The DUF5348 domain-containing protein from Selenomonadaceae poses a problem of mixed chemistry. The site considered here spreads over strands and loops, where aromatic and methionine side chains lie among acidic and basic ones. A binder must cover the nonpolar groups while compensating the polar groups for the water it displaces.

Target sequence: MEGEIVWRKNQYMLQYFADGDEHLIPIHVGDTVEVLLNDAWVKTTVGMRMGEPHFMDINYGDGIGCIGRIFDTEHNP

Starting minibinder, 87 residues: PLPPGLRIDAEPDPNSPDGRRLLFLIRVTGSLDAAELSRVVREIVAFVSALKAAGIPFLAPVRFSGDDPASQRAQREARRLVRRLEQ

All structures and binding outcomes described here are computed predictions, not measurements. The starting design faces the target with three strands, nearby loops and its second helix. Each mutant is made from, and compared with, the best design so far, called the baseline. Residues belong to the binder unless marked as the target's.

## Mutant 1: R27W+Q72W

R27, on strand 2, forms a salt bridge with target E52 and a hydrogen bond to the backbone of target M50. Q72, on helix 2, bonds to the backbone of target W7. The mutant is a poorer predicted binder and cannot be placed reliably. Tryptophan probably fails to reproduce these polar interactions, though either substitution could be responsible.

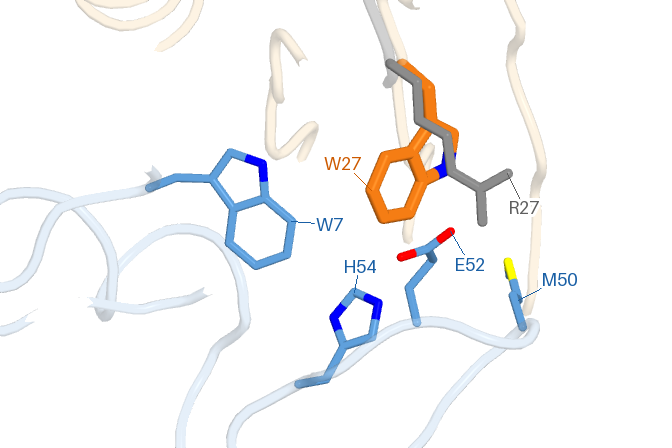
R27W near target M50 and E52, with the old side chain gray, the new one orange and target residues blue. In every panel, a dashed line is a polar contact in that particular model; the text counts only contacts that most of the models share.

## Mutant 2: N15K+D67G+Q75M

Loop residues N15 and D67 hydrogen-bond to the target backbone, the former at M56 and I58, the latter at K9. Q75, on helix 2, grazes target W7 and I64. Computed binding goes down sharply, leaving no dependable geometry. Glycine may both remove a contact and loosen its loop.

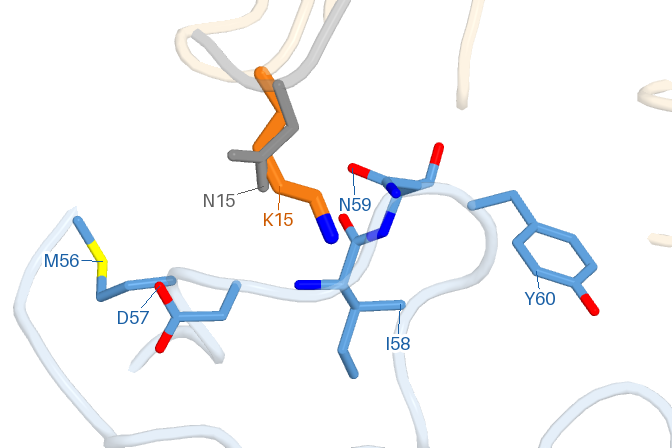
N15K, overlaid on the earlier pose, near target M56, D57 and I58.

## Mutant 3: N15R+L25F+V62S+F64Q

Besides N15 and its backbone bonds, this mutant replaces L25, which lies on strand 2 against target M50 and E52, and two strand 3 residues at the interface margin. The predicted effect is strongly negative, and the new contacts are uncertain. Making V62 and F64 polar could weaken the binder's own packing.

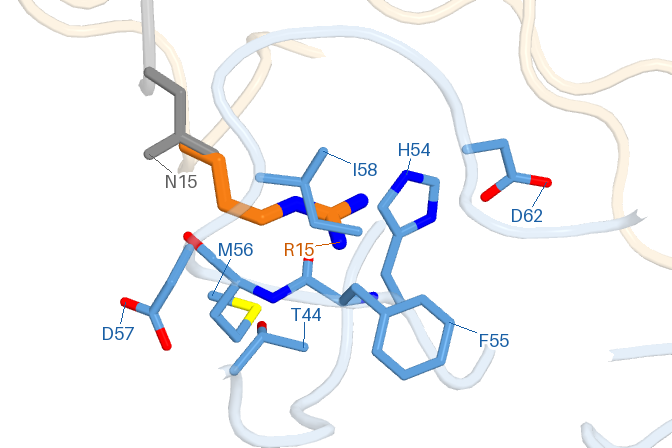
N15R, superimposed on the earlier pose, beside target M56, D57 and I58.

## Mutant 4: N15E+D33S+E77L+R84K

Of the replaced residues, only N15 has steady target contacts, through its backbone bonds. Computed binding is essentially unchanged, and the baseline stands. E15 forms a salt bridge with target R49 as E11 loses its own, and bonds to the backbone of target D57 while approaching its negative charge. Gains and costs plausibly cancel.

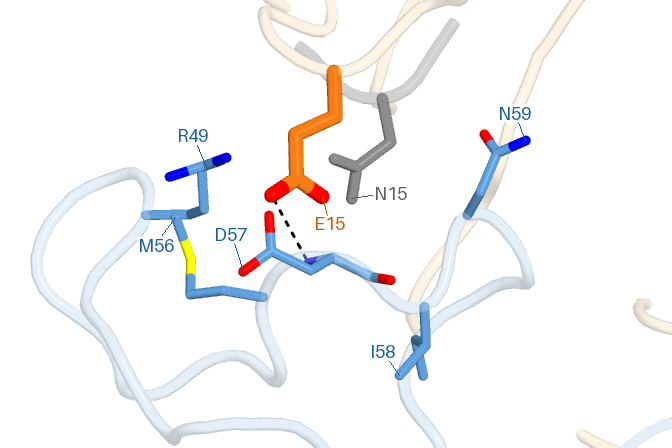
N15E with target R49, M56 and D57.

## Mutant 5: N15R+V48T

Arginine replaces N15, the partner of the target backbone at M56 and I58, while V48, on helix 1, lies outside the interface. The predicted effect is about neutral, so neither substitution is kept. R15 rests against target M56 and bonds to its backbone, apparently doing much the same job as asparagine.

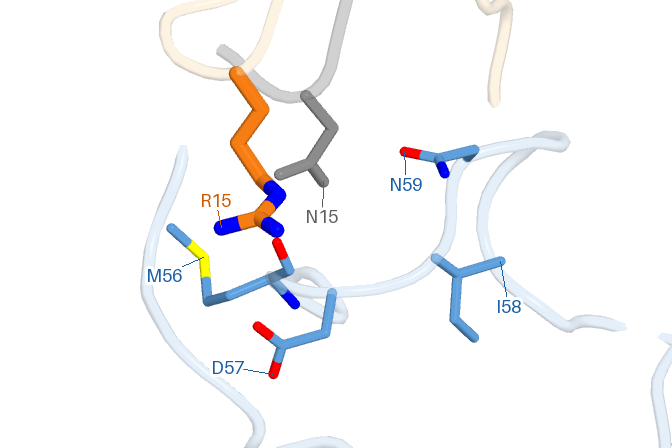
N15R beside target M56, D57, I58 and N59.

## Mutant 6: N15R+P61S

The same loop substitution now accompanies a change at P61, which sits on strand 3 against target H54 and D62. This mutant is predicted to bind more tightly and becomes the baseline. S61 hydrogen-bonds to target D62, while R15 contacts target D57 and bonds to target N59. Serine offers the acidic group a donor that proline lacks. The neutral result of mutant 5 points toward P61S as the source of the gain, although it is not tested alone.

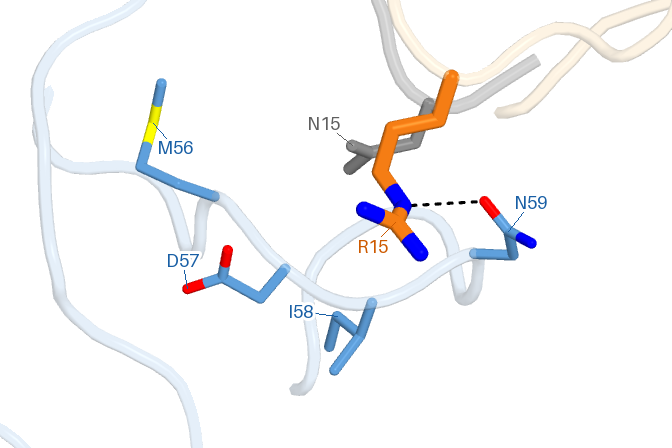
N15R with target D57, N59 and their neighbors.

## Mutant 7: D9K+P14V+R15A+L25F

D9, on strand 1, and L25 both touch target M50; in the loop, P14 meets target R49 and R15 bonds to target N59. The substitutions are predicted to destabilize the complex. K9 keeps its contact and F25 lies against target R49 and M50, but V14 and A15 scarcely reach the target, and E11 loses its salt bridge. Looser contact around target R49 may explain the decline.

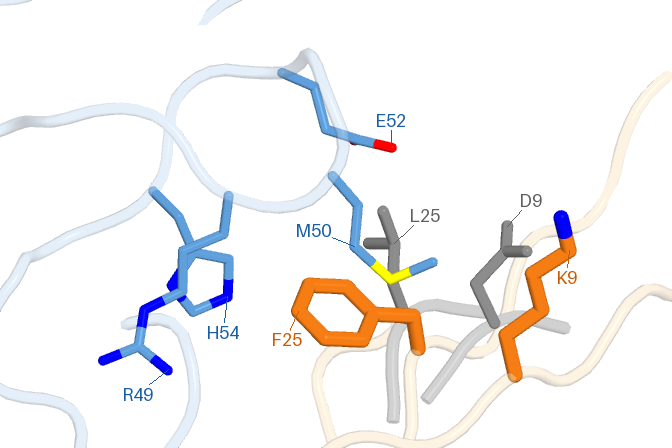
L25F+D9K around target R49, M50 and E52.

## Mutant 8: R15W+R63W+Q75Y

R63, on strand 3, lies against target W7, forms salt bridges with target E52 and D62, and hydrogen-bonds to target Y12 and the backbone of target P53. R15 bonds to target N59, and Q75 now to the backbone of target W7. The mutant is a far poorer predicted binder, with no reliable placement. Tryptophan lacks arginine's charge and reach, making position 63 a likely contributor.

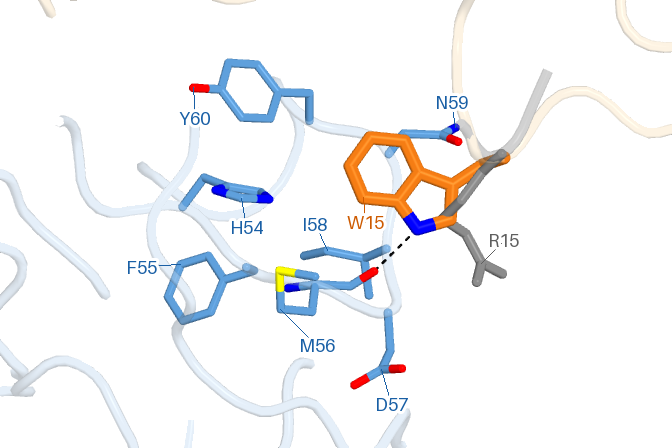
R15W near target M56, D57 and N59.

## Mutant 9: R63D+D67Q+R76Y+R83K

R63 holds its polar network and D67 contacts target K9, whereas R76 and R83, on helix 2, make little or no contact. Computed binding falls steeply, and the bound arrangement is uncertain. Aspartate at position 63 would plausibly be repelled by target E52 and D62.

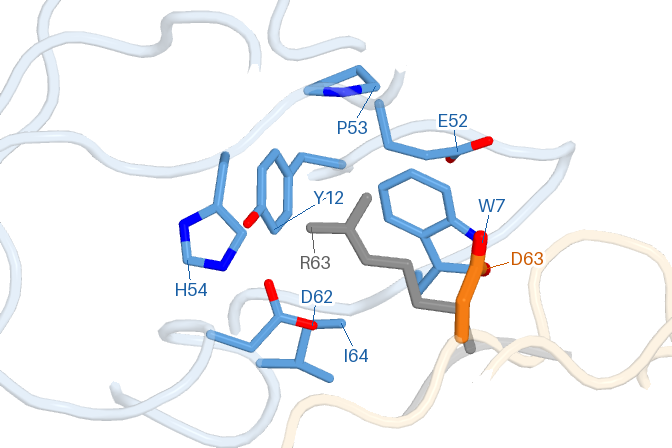
R63D, overlaid on the earlier pose, among target W7, Y12, E52 and D62.

## Mutant 10: E11Q+F24L+A54R

E11, on strand 1, pairs with target R49 and touches target M50. F24, on strand 2, only brushes that methionine, and A54, on helix 1, has no steady contact. The predicted effect is positive, and all three substitutions are carried forward. Q11 retains contact with target M50, L23 shifts from it to target R49 and Y60, and S61 also meets target Y60. This repacking may outweigh the lost salt bridge.

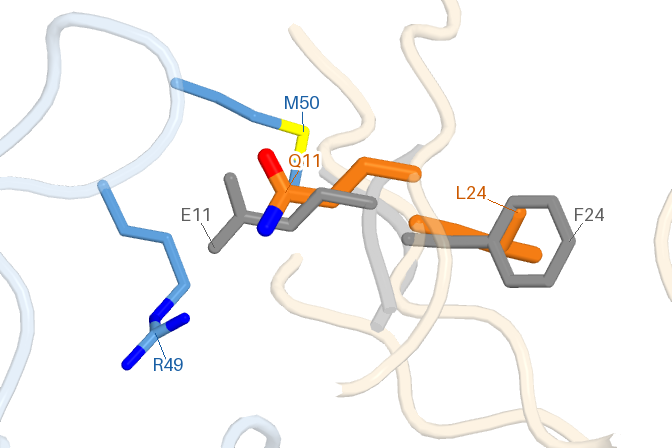
E11Q+F24L beside target R49 and M50.

## Mutant 11: A10G+R63Q

A10, on strand 1, grazes target M50, while R63 engages target W7, Y12, E52 and P53. This mutant is predicted to bind much more weakly and has no trustworthy pose. Glutamine can donate hydrogen bonds but cannot form the salt bridge, and glycine may also destabilize the strand.

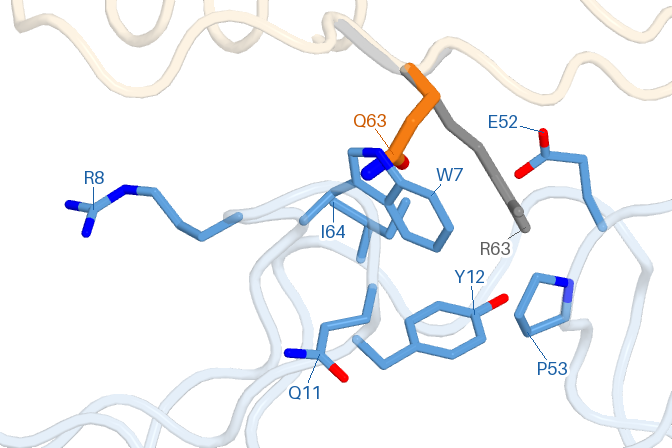
R63Q, superimposed on the earlier pose, near target W7, Y12, E52 and P53.

## Mutant 12: P12V+E43R+V48T+G66A

P12 lies on strand 1, E43 and V48 on helix 1, and G66 in a loop; none touches the target steadily. Computed binding goes up, and the mutant becomes the baseline. The new residues also lack steady contacts, but Q11 gains a hydrogen bond to target R49 and P14 returns to that residue, while R83 loses a salt bridge with target D62. An indirect effect on backbone shape is possible; the contacts alone do not explain the gain.

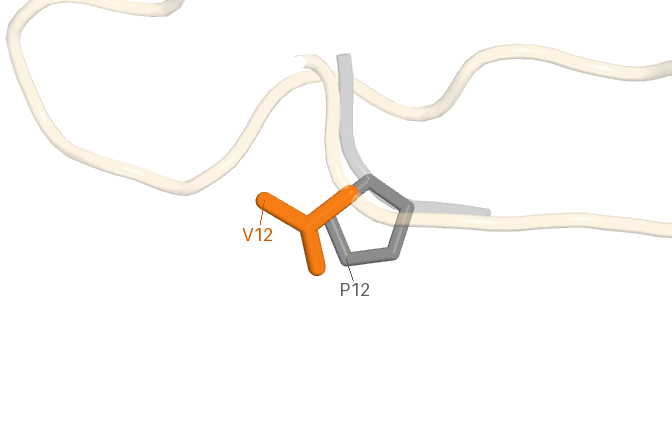
P12V, with no target residue close enough to be drawn.

## Mutant 13: S61L+S65T+R76W

S61 rests against target Y60, loop residue S65 skims target N10, and R76 has no steady partner. The predicted effect is large and negative. L61 lies against target H54 and D62 instead, while T65 and W76 remain marginal. Leucine may crowd this polar patch and shield its carboxylate from water without offering a side-chain hydrogen bond.

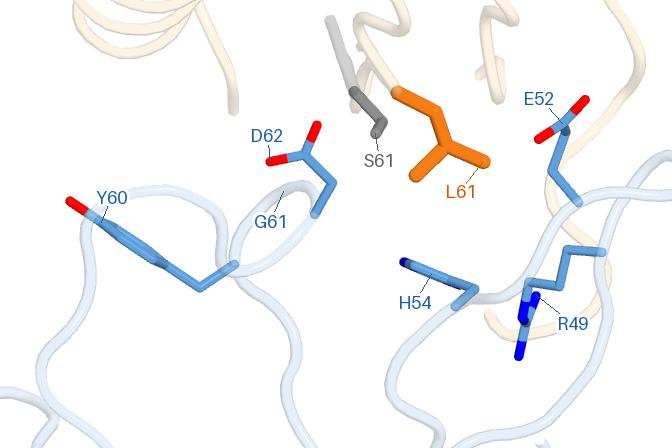
S61L among target H54, Y60 and D62.

## Mutant 14: A60I+R63L

A60, on strand 3, lightly touches target Y60 and G61, and R63 maintains its network around target E52. Computed binding drops greatly, with no credible placement. Leucine's side chain can supply neither charge nor hydrogen bonds, which probably matters, although the added bulk of I60 could contribute.

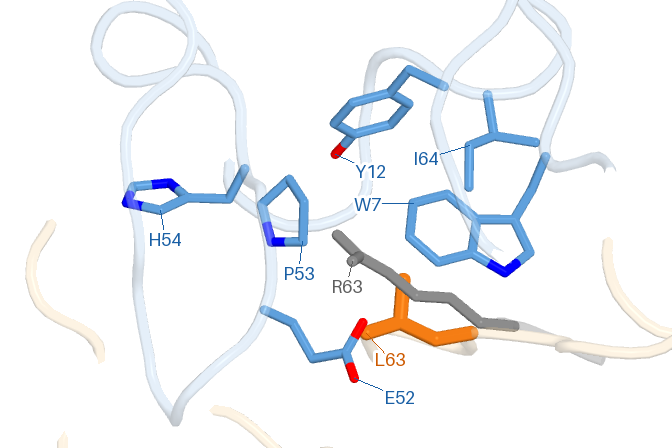
R63L, overlaid on the earlier pose, near target W7, Y12 and E52.

## Mutant 15: A60D+S61Y

Both replaced residues sit by target Y60, with S61 making the firmer contact. The pair is predicted to destabilize the complex severely. Y61 meets target H54 and D62, D60 grazes target G61 and D62, and Q72 and R79 lose their bonds to the target backbone at W7 and G61. Bulk at position 61, or an acid near target D62, may displace helix 2.

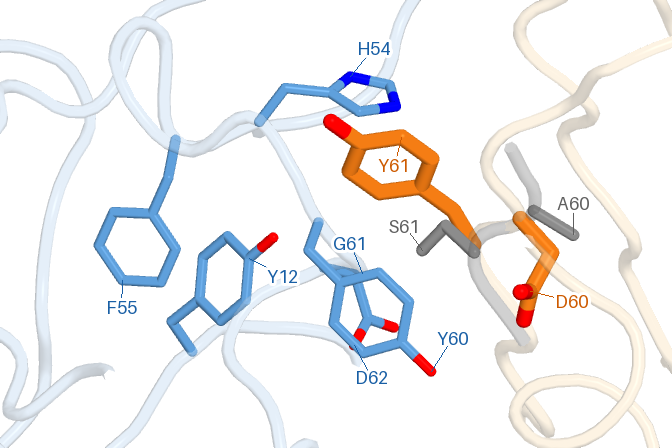
S61Y+A60D beside target H54, Y60, G61 and D62.

## Mutant 16: L25P+R63K+D67N

L25 covers target M50 and E52, R63 pairs with that same glutamate, and D67 bonds to the backbone of target K9. The result is a much poorer predicted binder. K63 and N67 nevertheless preserve their predecessors' interactions, whereas P25 loses target E52 and Q11 loses target R49. Proline, lacking a backbone NH, may distort strand 2, but a cost from the other substitutions cannot be excluded.

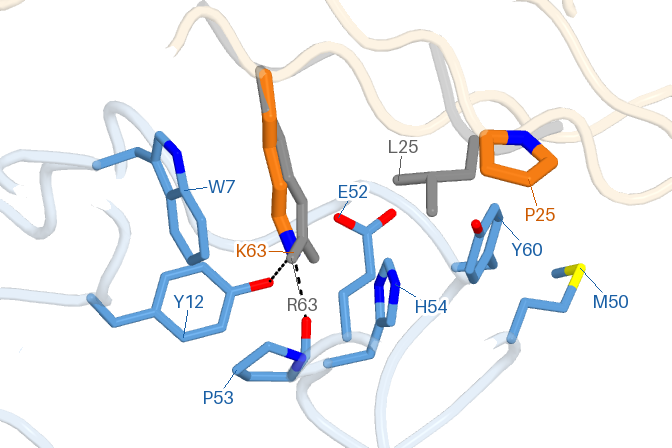
R63K+L25P with target W7, Y12, M50 and E52.

## Mutant 17: R27D+R63Y+R76Y

R27 and R63 both form salt bridges with target E52, while R76 has no steady contact. Predicted binding is far weaker, and the new contacts cannot be assigned. The likely cause is that the glutamate loses its positive partners and gains an acidic neighbor.

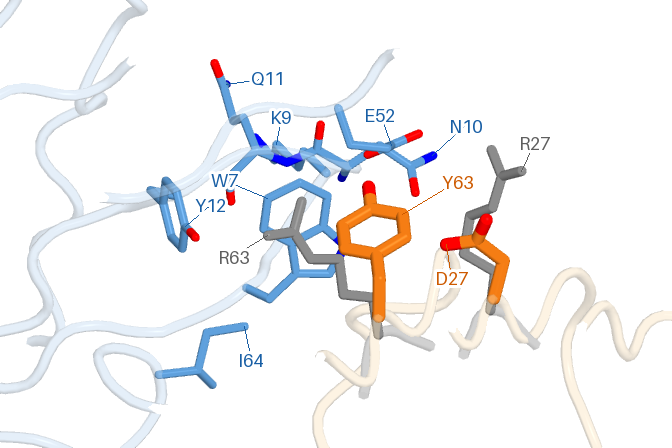
R63Y+R27D, superimposed on the earlier pose, near target W7, Y12 and E52.

## Mutant 18: L59I+R79A

L59, on strand 3, lies against target N59 and Y60. R79, on helix 2, bonds to the backbone of target G61 and forms a salt bridge with target D62. Computed binding goes down sharply. I59 keeps the same partners, but A79 has none, and Q72 loses its bond to target W7. Removing the arginine is therefore the more probable cause.

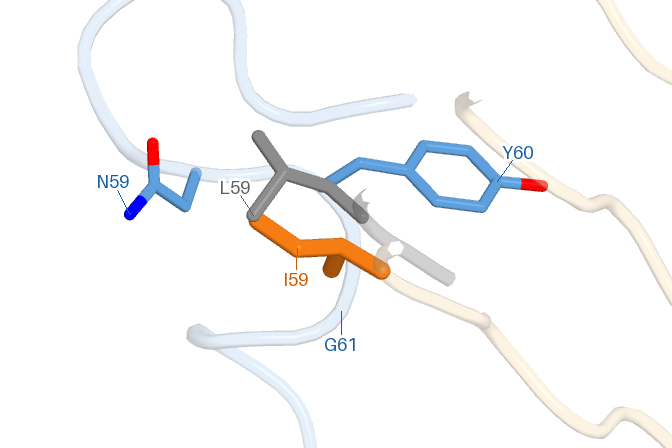
L59I beside target N59, Y60 and G61.

## The resulting design and its interface

The best design is mutant 12, a far better predicted binder than the starting sequence. It carries E11Q+P12V+R15 in place of N15, together with F24L+E43R+V48T+A54R+P61S+G66A.

Final sequence: PLPPGLRIDAQVDPRSPDGRRLLLLIRVTGSLDAAELSRVVRRIVAFTSALKARGIPFLASVRFSADDPASQRAQREARRLVRRLEQ

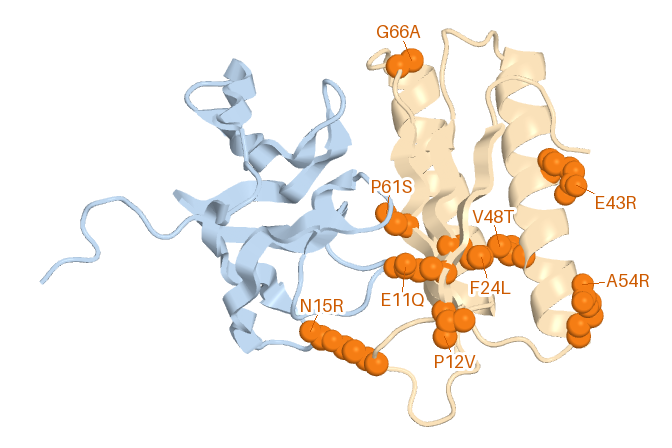
The final complex, with the target pale blue, the binder pale orange and side chains that differ from the start as orange spheres.

The predictions favor positive side chains facing the target's acids: R27 and R63 at target E52, and R79 at target D62. Position 63 appears central, since its arginine also engages target W7, Y12 and P53. Every mutant replacing it fares far worse, always with other substitutions present, and only the lysine mutant retains a defined pose.

Around these charges, the favored design places L23, L25 and L59 against target R49, M50 and Y60, with P14 adding contact at target R49. Polar Q11 bonds to that arginine, while D67 and Q72 bond to the target backbone at K9 and W7. Position 15 accepts asparagine, glutamate or arginine in some combinations, and position 61 does best with small, polar serine.

The predictions argue against bulky residues at position 61, acids directed at target E52, proline within strand 2, and exchanging the charge-pairing arginines for nonpolar or aromatic side chains. Because the substitutions come in groups, each of these preferences remains an inference.